Molecular recognition of a Kitasatospora acyl carrier protein by a minibinder

The starting design is a helical minibinder of 73 residues that rests its first and third helices against the target, an acyl carrier protein from Kitasatospora. The structures and binding outcomes described here all come from computational prediction, and none is a measurement.

Target: MTDIASEQIPDVISQLVNLIAPTKKDRIGPDTKLVSELGYHSLAMVQMGLTLEDVFEFDGLPQERASALETVQEITDLVRELLDEGEGVLPTVDHLQSIVVPLGGDWPPAS

Starting design: SRAEEALRAFLKAYPELREILKKAGAEEELSELEEVFEEVENNKGMLISHSFVIRPIRKMIAINMEFQKKLAQ

Here is the predicted structure of the unmutated complex.
């Protein structure tokens, strides 16, 4: 068992974004918009913030910051920024799986 | 405060989810959501911590996830 590599962060974020999305898409890219393309409403934004806290063990992600994110890349950038500042940790594969499976997914995702 | 932030998040999300469930005719989920709202209303004068407010938010998330699973069937 090993930790998720920092290079995998974009893939992790893409999966979580799609699993939470009210409107699922086959492909999610860095420019994909949460509200207009994936149907994110206020509750989905809150769920995304709480999920990021759970996955990366952040010590309090302000709901205001989470609700201001517009694209998948902005989420990825926020996570990288916090980890670079020493906040939270990269998850183990087992930890990530424990969050993804209840959301209806699997890590690594089926293509 | 964090408690106030969480309460604002709840009050913003609740009517949006209620409308979604109402339009879908999801009566069981709507009934569960109204129980969550009543819990918040009955206790809002005593809502003094972030953790106390985050619990209703997590209940709404669970209700929405159950609704989404039923839509996928």
């Amino acid at each position: 068992m090993t930790d998720i590599a920092s290079e995998q962060i974009p893939d992790v974020i893409s999966q979580l974004v799609n699993l939470i999305a009210p409107t699922k898409k086959d492909r999610i890219g860095p420019d994909t918009k949460l509200v207009s393309e994936l149907g994110y409403h206020s509750l989905a934004m809150v769920q995304m913030g709480l999920t990021l806290e759970d996955v990366f063990e952040f010590d309090g992600l302000p709901q205001e910051r989470a609700s201001a994110l517009e694209t998948v890349q902005e989420i990825t950038d926020l996570v990288r920024e916090l980890l670079d500042e020493g906040e939270g940790v990269l998850p183990t594969v087992d930890h990530l799986q424990s969050i993804v499976v209840p959301l209806g997914g699997d890590w690594p995702p089926a293509s | 405060s964090r408690a106030e932030e969480a309460l604002r998040a709840f009050l913003k999300a609740y009517p949006e989810l209620r409308e979604i469930l109402k339009k879908a005719g999801a009566e069981e989920e709507l009934s569960e959501l109204e129980e969550v709202f009543e819990e918040v209303e009955n206790n809002k004068g005593m809502l003094i911590s972030h953790s106390f407010v985050i619990r209703p938010i997590r209940k709404m998330i669970a209700i929405n996830m159950e609704f989404q699973k039923k839509l996928a069937q």

On binder helix 1, Lys12, Ala13 and Glu16 gather around target Ser42, Ile20 lies against target His41, and Glu5 sits near the like-charged target Glu64. On helix 3, Met60, Ile61 and Asn64 meet target Leu43, Arg58 pairs with target Asp54, and Met65 reaches target Leu103. Every mutation below is in the binder, and each mutant is compared with its parent, the best design up to that point.

(1) Leu17Phe changes a helix 1 leucine that only grazes target Leu43. Predicted affinity rises, and the mutant becomes the parent. The phenylalanine packs against Leu43, probably because its ring reaches across a gap that the shorter leucine leaves open.

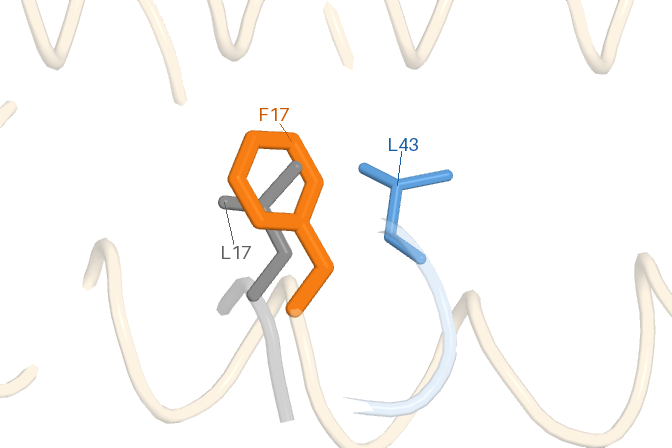
Leu17Phe beside target Leu43, with the old side chain in gray, the new one in orange and target residues in blue. Only one of the repeated predictions is pictured each time, with dashes for its possible hydrogen bonds; the description keeps to bonds found in a majority of the models.

(2) Glu16Asp shortens the helix 1 acid that hydrogen-bonds to both the backbone and the side chain of target Ser42. The predicted effect is negative. Aspartate keeps only the side-chain bond, and binder Arg58 loses its contact with target Leu50. With the charge unchanged, the likely fault is reach: one methylene fewer leaves the carboxylate short of the backbone.

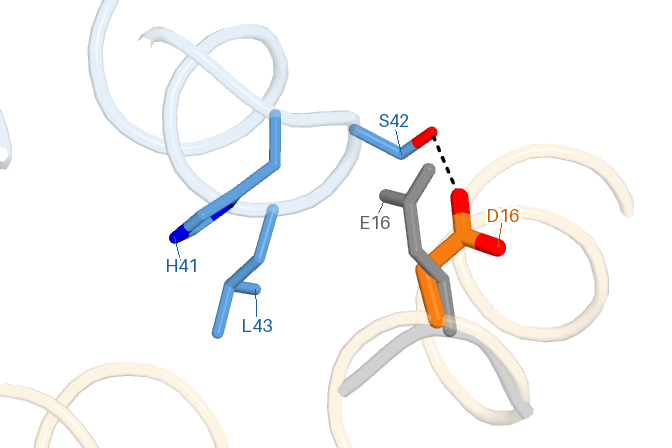
Glu16Asp with target His41, Ser42 and Leu43.

(3) Ala9Asn + Glu16Ile + Arg58Lys alters a faint contact with target Val46, the hydrogen bonds to target Ser42, and the arginine that lies on target Leu50 while forming a salt bridge with Asp54. Predicted affinity falls sharply, and no reliable pose emerges. Isoleucine cannot supply the side-chain hydrogen bonds of glutamate, which is a plausible cause, although the three mutations cannot be separated.

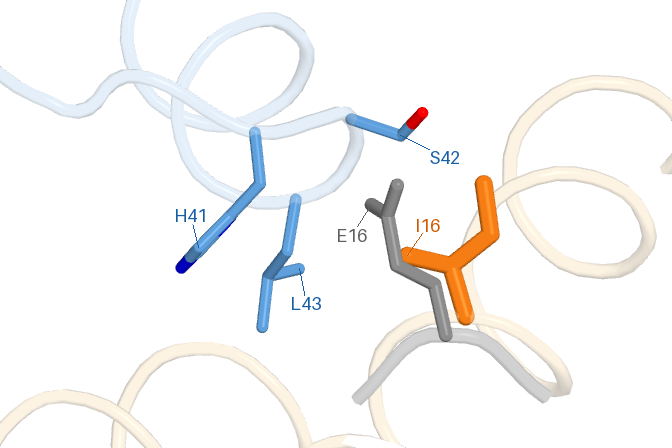
Glu16Ile with target His41, Ser42 and Leu43.

(4) Glu5Gln removes a charge from helix 1, at a residue that in the parent just brushes target Gln63. Predicted affinity is essentially unchanged, and the parent stays. Glutamine makes the same marginal contact, suggesting that charge matters little here despite the nearby target Glu64.

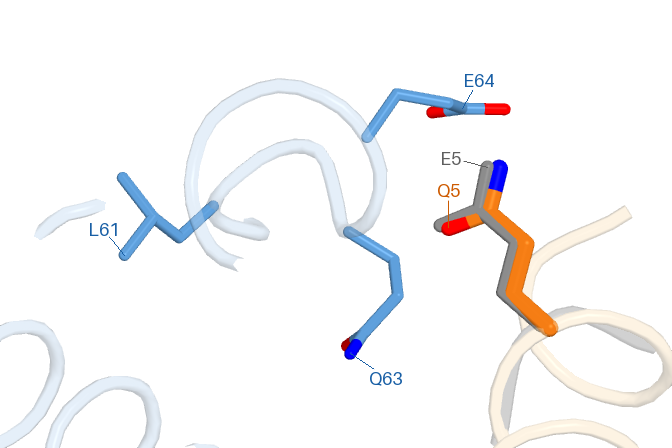
Glu5Gln with target Leu61, Gln63 and Glu64.

(5) Arg2Ser + Ile61Leu + Gln68Phe combines changes at both ends of the binder. Arg2 skims target Asp59 and Gly60, Ile61 packs against target Leu43 and Gln47, and Gln68 lightly touches target Pro22. The predicted effect is strongly negative, with the binder's placement left uncertain. Leucine branches differently from isoleucine and may fit this central site poorly, but either of the other mutations could be responsible.

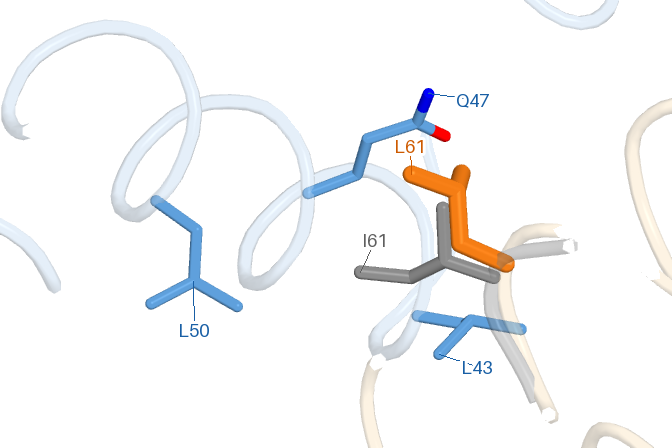
Ile61Leu, overlaid on the earlier design's pose, with target Leu43, Gln47 and Leu50.

(6) Gln68Ile puts a branched hydrocarbon late in helix 3, where glutamine makes glancing contact with target Pro22. A large fall in predicted affinity follows. The binder shifts, leaving Ile68 at the edge of target Leu43. Binder Arg2, His50 and Arg55 find target Asp59, Glu53 and Asp54, respectively, but Ala13 leaves target Ser42 and Leu43, and Glu16 loses its backbone bond to Ser42. The new contacts appear to be a poor exchange for that helix 1 anchorage.

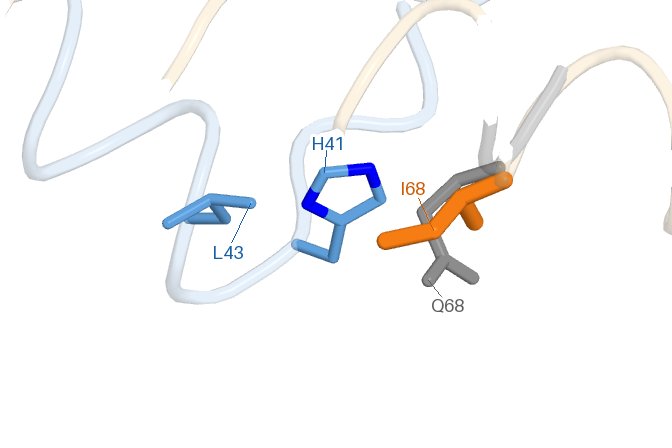
Gln68Ile, with the old binder overlaid on the new pose, beside target His41 and Leu43.

(7) Pro56Gln replaces a helix 3 proline that has no persistent contact with the target. Predicted affinity rises, and the mutation is carried forward. Glutamine has no lasting target contact either, so the explanation may lie within the binder. Proline lacks the amide hydrogen needed for helical hydrogen bonding, and removing it could steady the helix that presents Arg58, Met60 and Ile61.

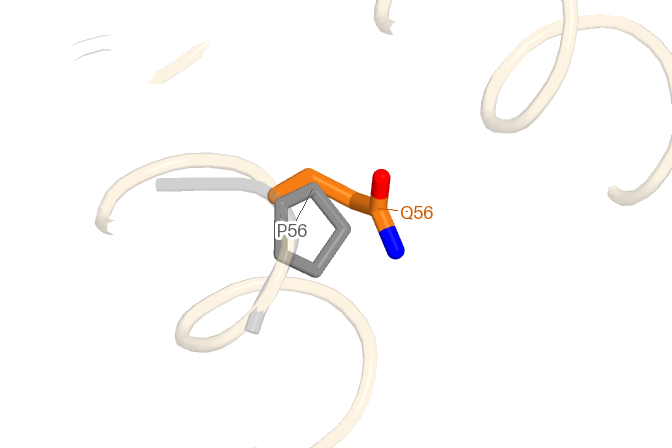
Pro56Gln, with no target residue near enough to be drawn.

(8) Arg58Lys + Met60Phe + Ile61Tyr reworks the middle of helix 3, where Arg58 meets target Leu50 and Asp54, Met60 meets Leu43, and Ile61 meets Leu43 and Gln47. Predicted affinity drops steeply, and the complex has no dependable arrangement. Two aromatic rings may overcrowd Leu43, and lysine may pair less well with Asp54; their separate contributions are unknown.

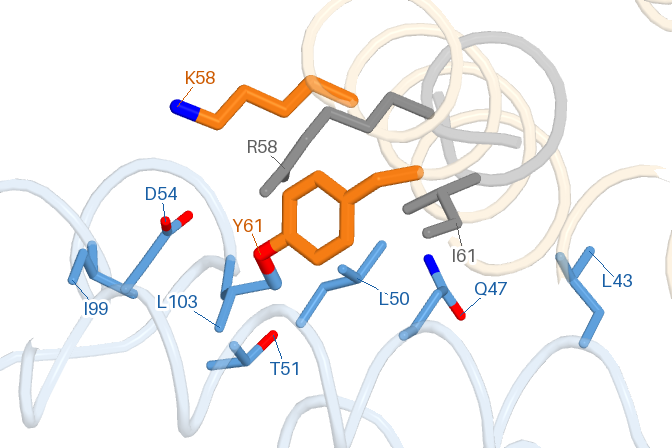
Ile61Tyr and Arg58Lys with target Leu43, Gln47, Leu50, Thr51, Asp54, Ile99 and Leu103.

(9) Glu16Asn exchanges the acid that bonds twice to target Ser42 for a shorter, neutral amide. The predicted effect is negative and large, and no convincing pose is found. Aspartate, of similar length, costs less in mutant 2, so both reach and negative charge seem to count. A carboxylate is a strong acceptor for hydroxyl and backbone NH groups.

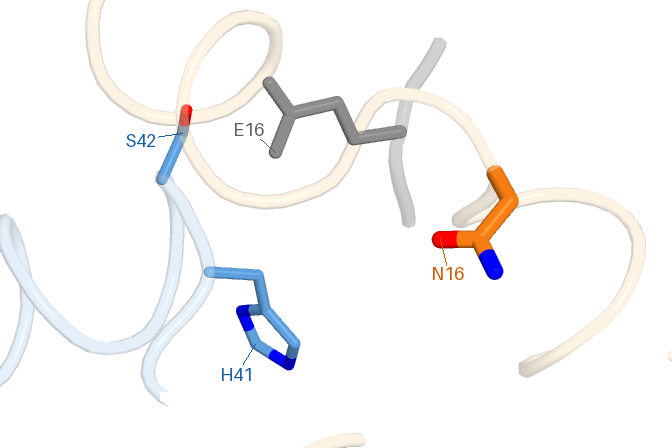
Glu16Asn, overlaid on the earlier design's pose, with target His41 and Ser42.

(10) Phe17Trp + Ile61Ala + Met65Leu changes three hydrophobic contacts: Phe17 with target Leu43, Ile61 with Leu43 and Gln47, and Met65 with Leu103. Predicted affinity falls heavily, with no trustworthy docking geometry. Alanine may leave a hollow, tryptophan may be too bulky, and leucine may not reach Leu103, but this mutant cannot distinguish among those possibilities.

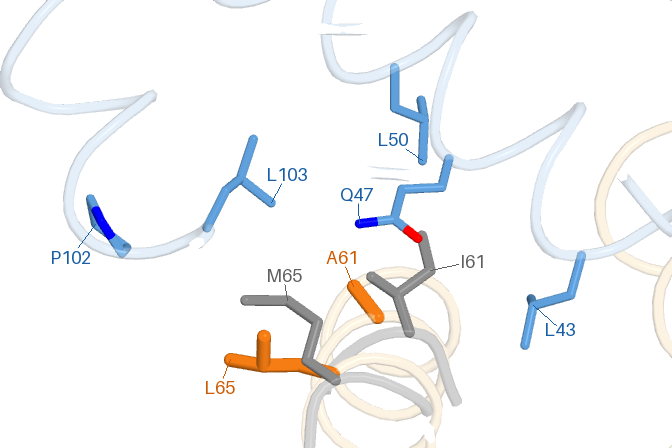
Ile61Ala and Met65Leu, overlaid on the earlier design's pose, with target Leu43, Gln47, Leu50, Pro102 and Leu103.

(11) Lys12Pro substitutes the helix 1 lysine that rests against target Ser42. The predicted effect is severely negative, and the binder's position becomes indeterminate. Besides removing the lysine's contact, proline probably distorts the turn of helix that holds Ala13 and Glu16 against the same serine.

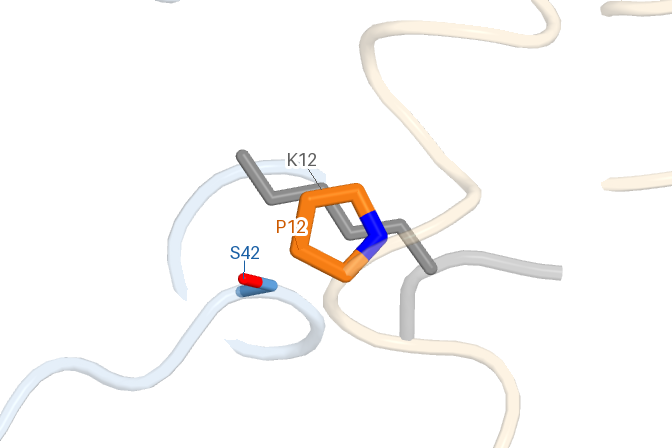
Lys12Pro beside target Ser42.

(12) Arg2Trp places an aromatic ring near the start of helix 1, where arginine scarcely reaches target Gly60. Predicted affinity falls a long way. Yet tryptophan packs against target Leu50, Glu53, Gly60 and Leu61, so the contacts do not explain the loss. One possibility is that a positive charge is useful beside this acidic stretch of the target.

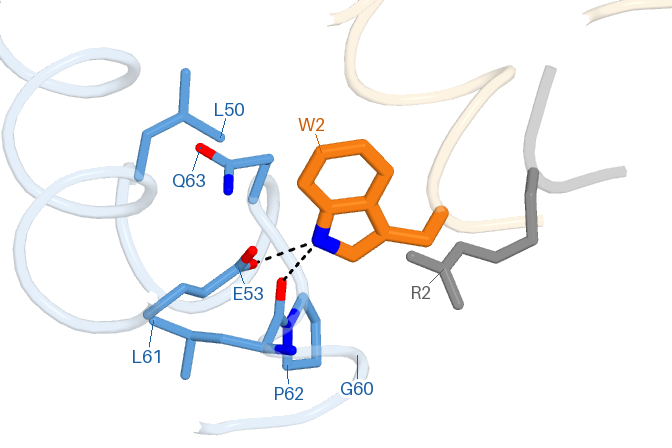
Arg2Trp with target Leu50, Glu53, Gly60, Leu61, Pro62 and Gln63.

(13) Pro15Lys + Val53Ile + Asn64Lys changes two residues without stable target contacts, in helices 1 and 3, and a helix 3 asparagine that packs against target Leu43. The predicted effect is positive, and all three mutations enter the parent. Lys15 and Ile53 still make no regular contact. Lys64 lies along target His41, Leu43, Ala44 and Gln47, hydrogen-bonding to Gln47 and the backbone of target Ile20. Binder Gln68 gains bonds to the backbone of target Ile20 and Ala21, and Glu16 now packs against His41. Lysine's long chain and terminal amine seem suited to this site, though the other mutations, including removal of a helical proline, may share the credit.

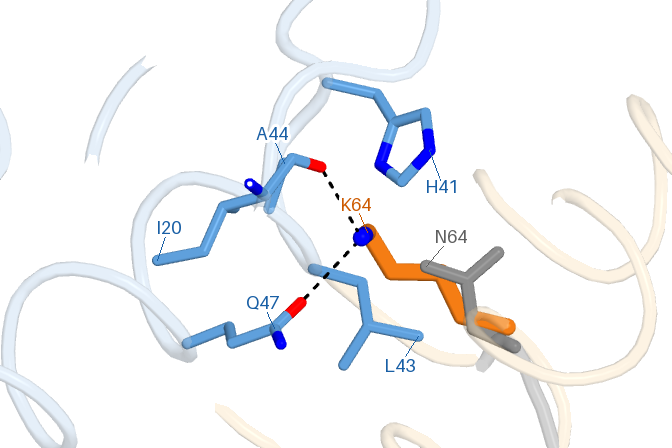
Asn64Lys with target Ile20, His41, Leu43, Ala44 and Gln47.

(14) Ile20Glu introduces a charge where the binder's helix 1 isoleucine packs against target His41. Predicted affinity falls markedly. Glutamate hardly touches the histidine, Glu16 loses its own contact with it, and binder Gln68 parts from target Pro22 and the backbone of target Ile20. The histidine ring appears to favor a nonpolar partner, whose loss loosens the neighboring contacts.

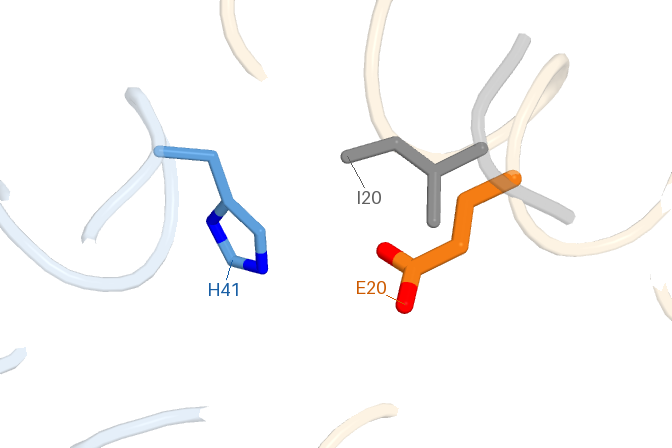
Ile20Glu beside target His41.

(15) Ala13Ser + Arg58His + Lys64His alters the alanine against target Ser42 and Leu43, the arginine at target Leu50 and Asp54, and the lysine spanning target Ile20 to Gln47. The result is a large negative predicted effect. Ser13 retains only Leu43, and His58 grazes Leu50 without a salt bridge. His64 touches His41 and Leu43 and hydrogen-bonds to His41, but the lysine's bonds are gone, as are Gln68's bonds to the target backbone and Glu16's contact with His41. Shorter, largely neutral histidines probably cannot replace long cations, although no single mutation can be blamed.

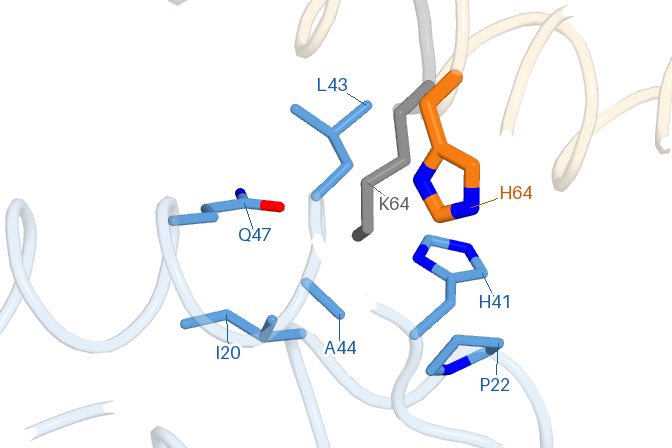
Lys64His with target Ile20, Pro22, His41, Leu43, Ala44 and Gln47.

(16) Phe17Met trades the ring that lies against target Leu43 for a flexible chain. The predicted effect is about neutral, so the parent keeps phenylalanine. Methionine contacts both Leu43 and His41, and binder Glu16 adds packing against target Ser42. Taken with mutant 1, this suggests that hydrophobic reach matters here more than aromaticity.

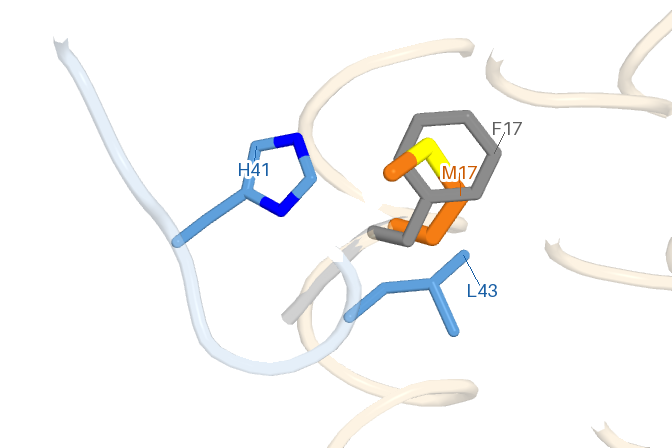
Phe17Met with target His41 and Leu43.

The best design overall is mutant 13, which carries Pro15Lys + Leu17Phe + Val53Ile + Pro56Gln + Asn64Lys. Its predicted affinity is far above that of the starting design, and its interface is modelled with confidence.

Final design: SRAEEALRAFLKAYKEFREILKKAGAEEELSELEEVFEEVENNKGMLISHSFIIRQIRKMIAIKMEFQKKLAQ

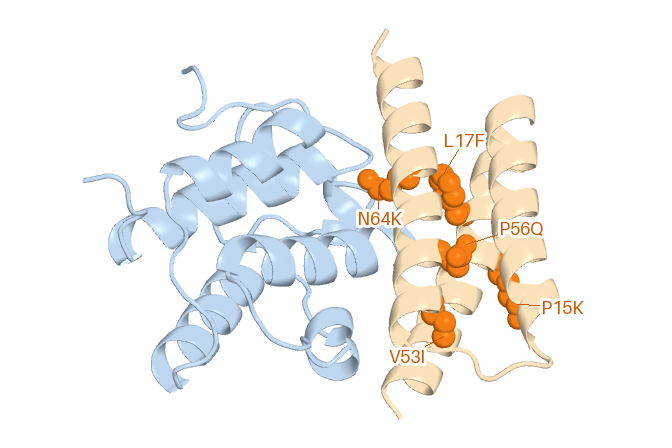
The whole final complex, with the target in pale blue, the binder in pale orange and side chains that differ from the start as orange spheres.

The predictions favor a binder that surrounds target Leu43 with nonpolar side chains: Ala13, phenylalanine or methionine at 17, Met60 and Ile61. Binder Ile54, Ile57 and Met65 extend this surface to target Leu50, Val46 and Leu103. The clearest individual preferences are glutamate at 16, for both hydrogen bonds to target Ser42, and a hydrophobic residue at binder position 20, against target His41. The favored design also has Arg58 paired with target Asp54, Lys64 bonded to target Gln47 and the Ile20 backbone, and a polar Gln68 facing the neighboring target loop. The evidence for positions 13, 58, 60, 61, 64 and 65 comes only from combined mutations.

The predictions disfavor proline at binder positions 12 and 56, a shorter or neutral residue at 16, an acid at 20, isoleucine at 68 and tryptophan at 2. They favor well-formed helices that preserve the contacts around target His41, Ser42 and Leu43 over extra contacts at the rim of the interface.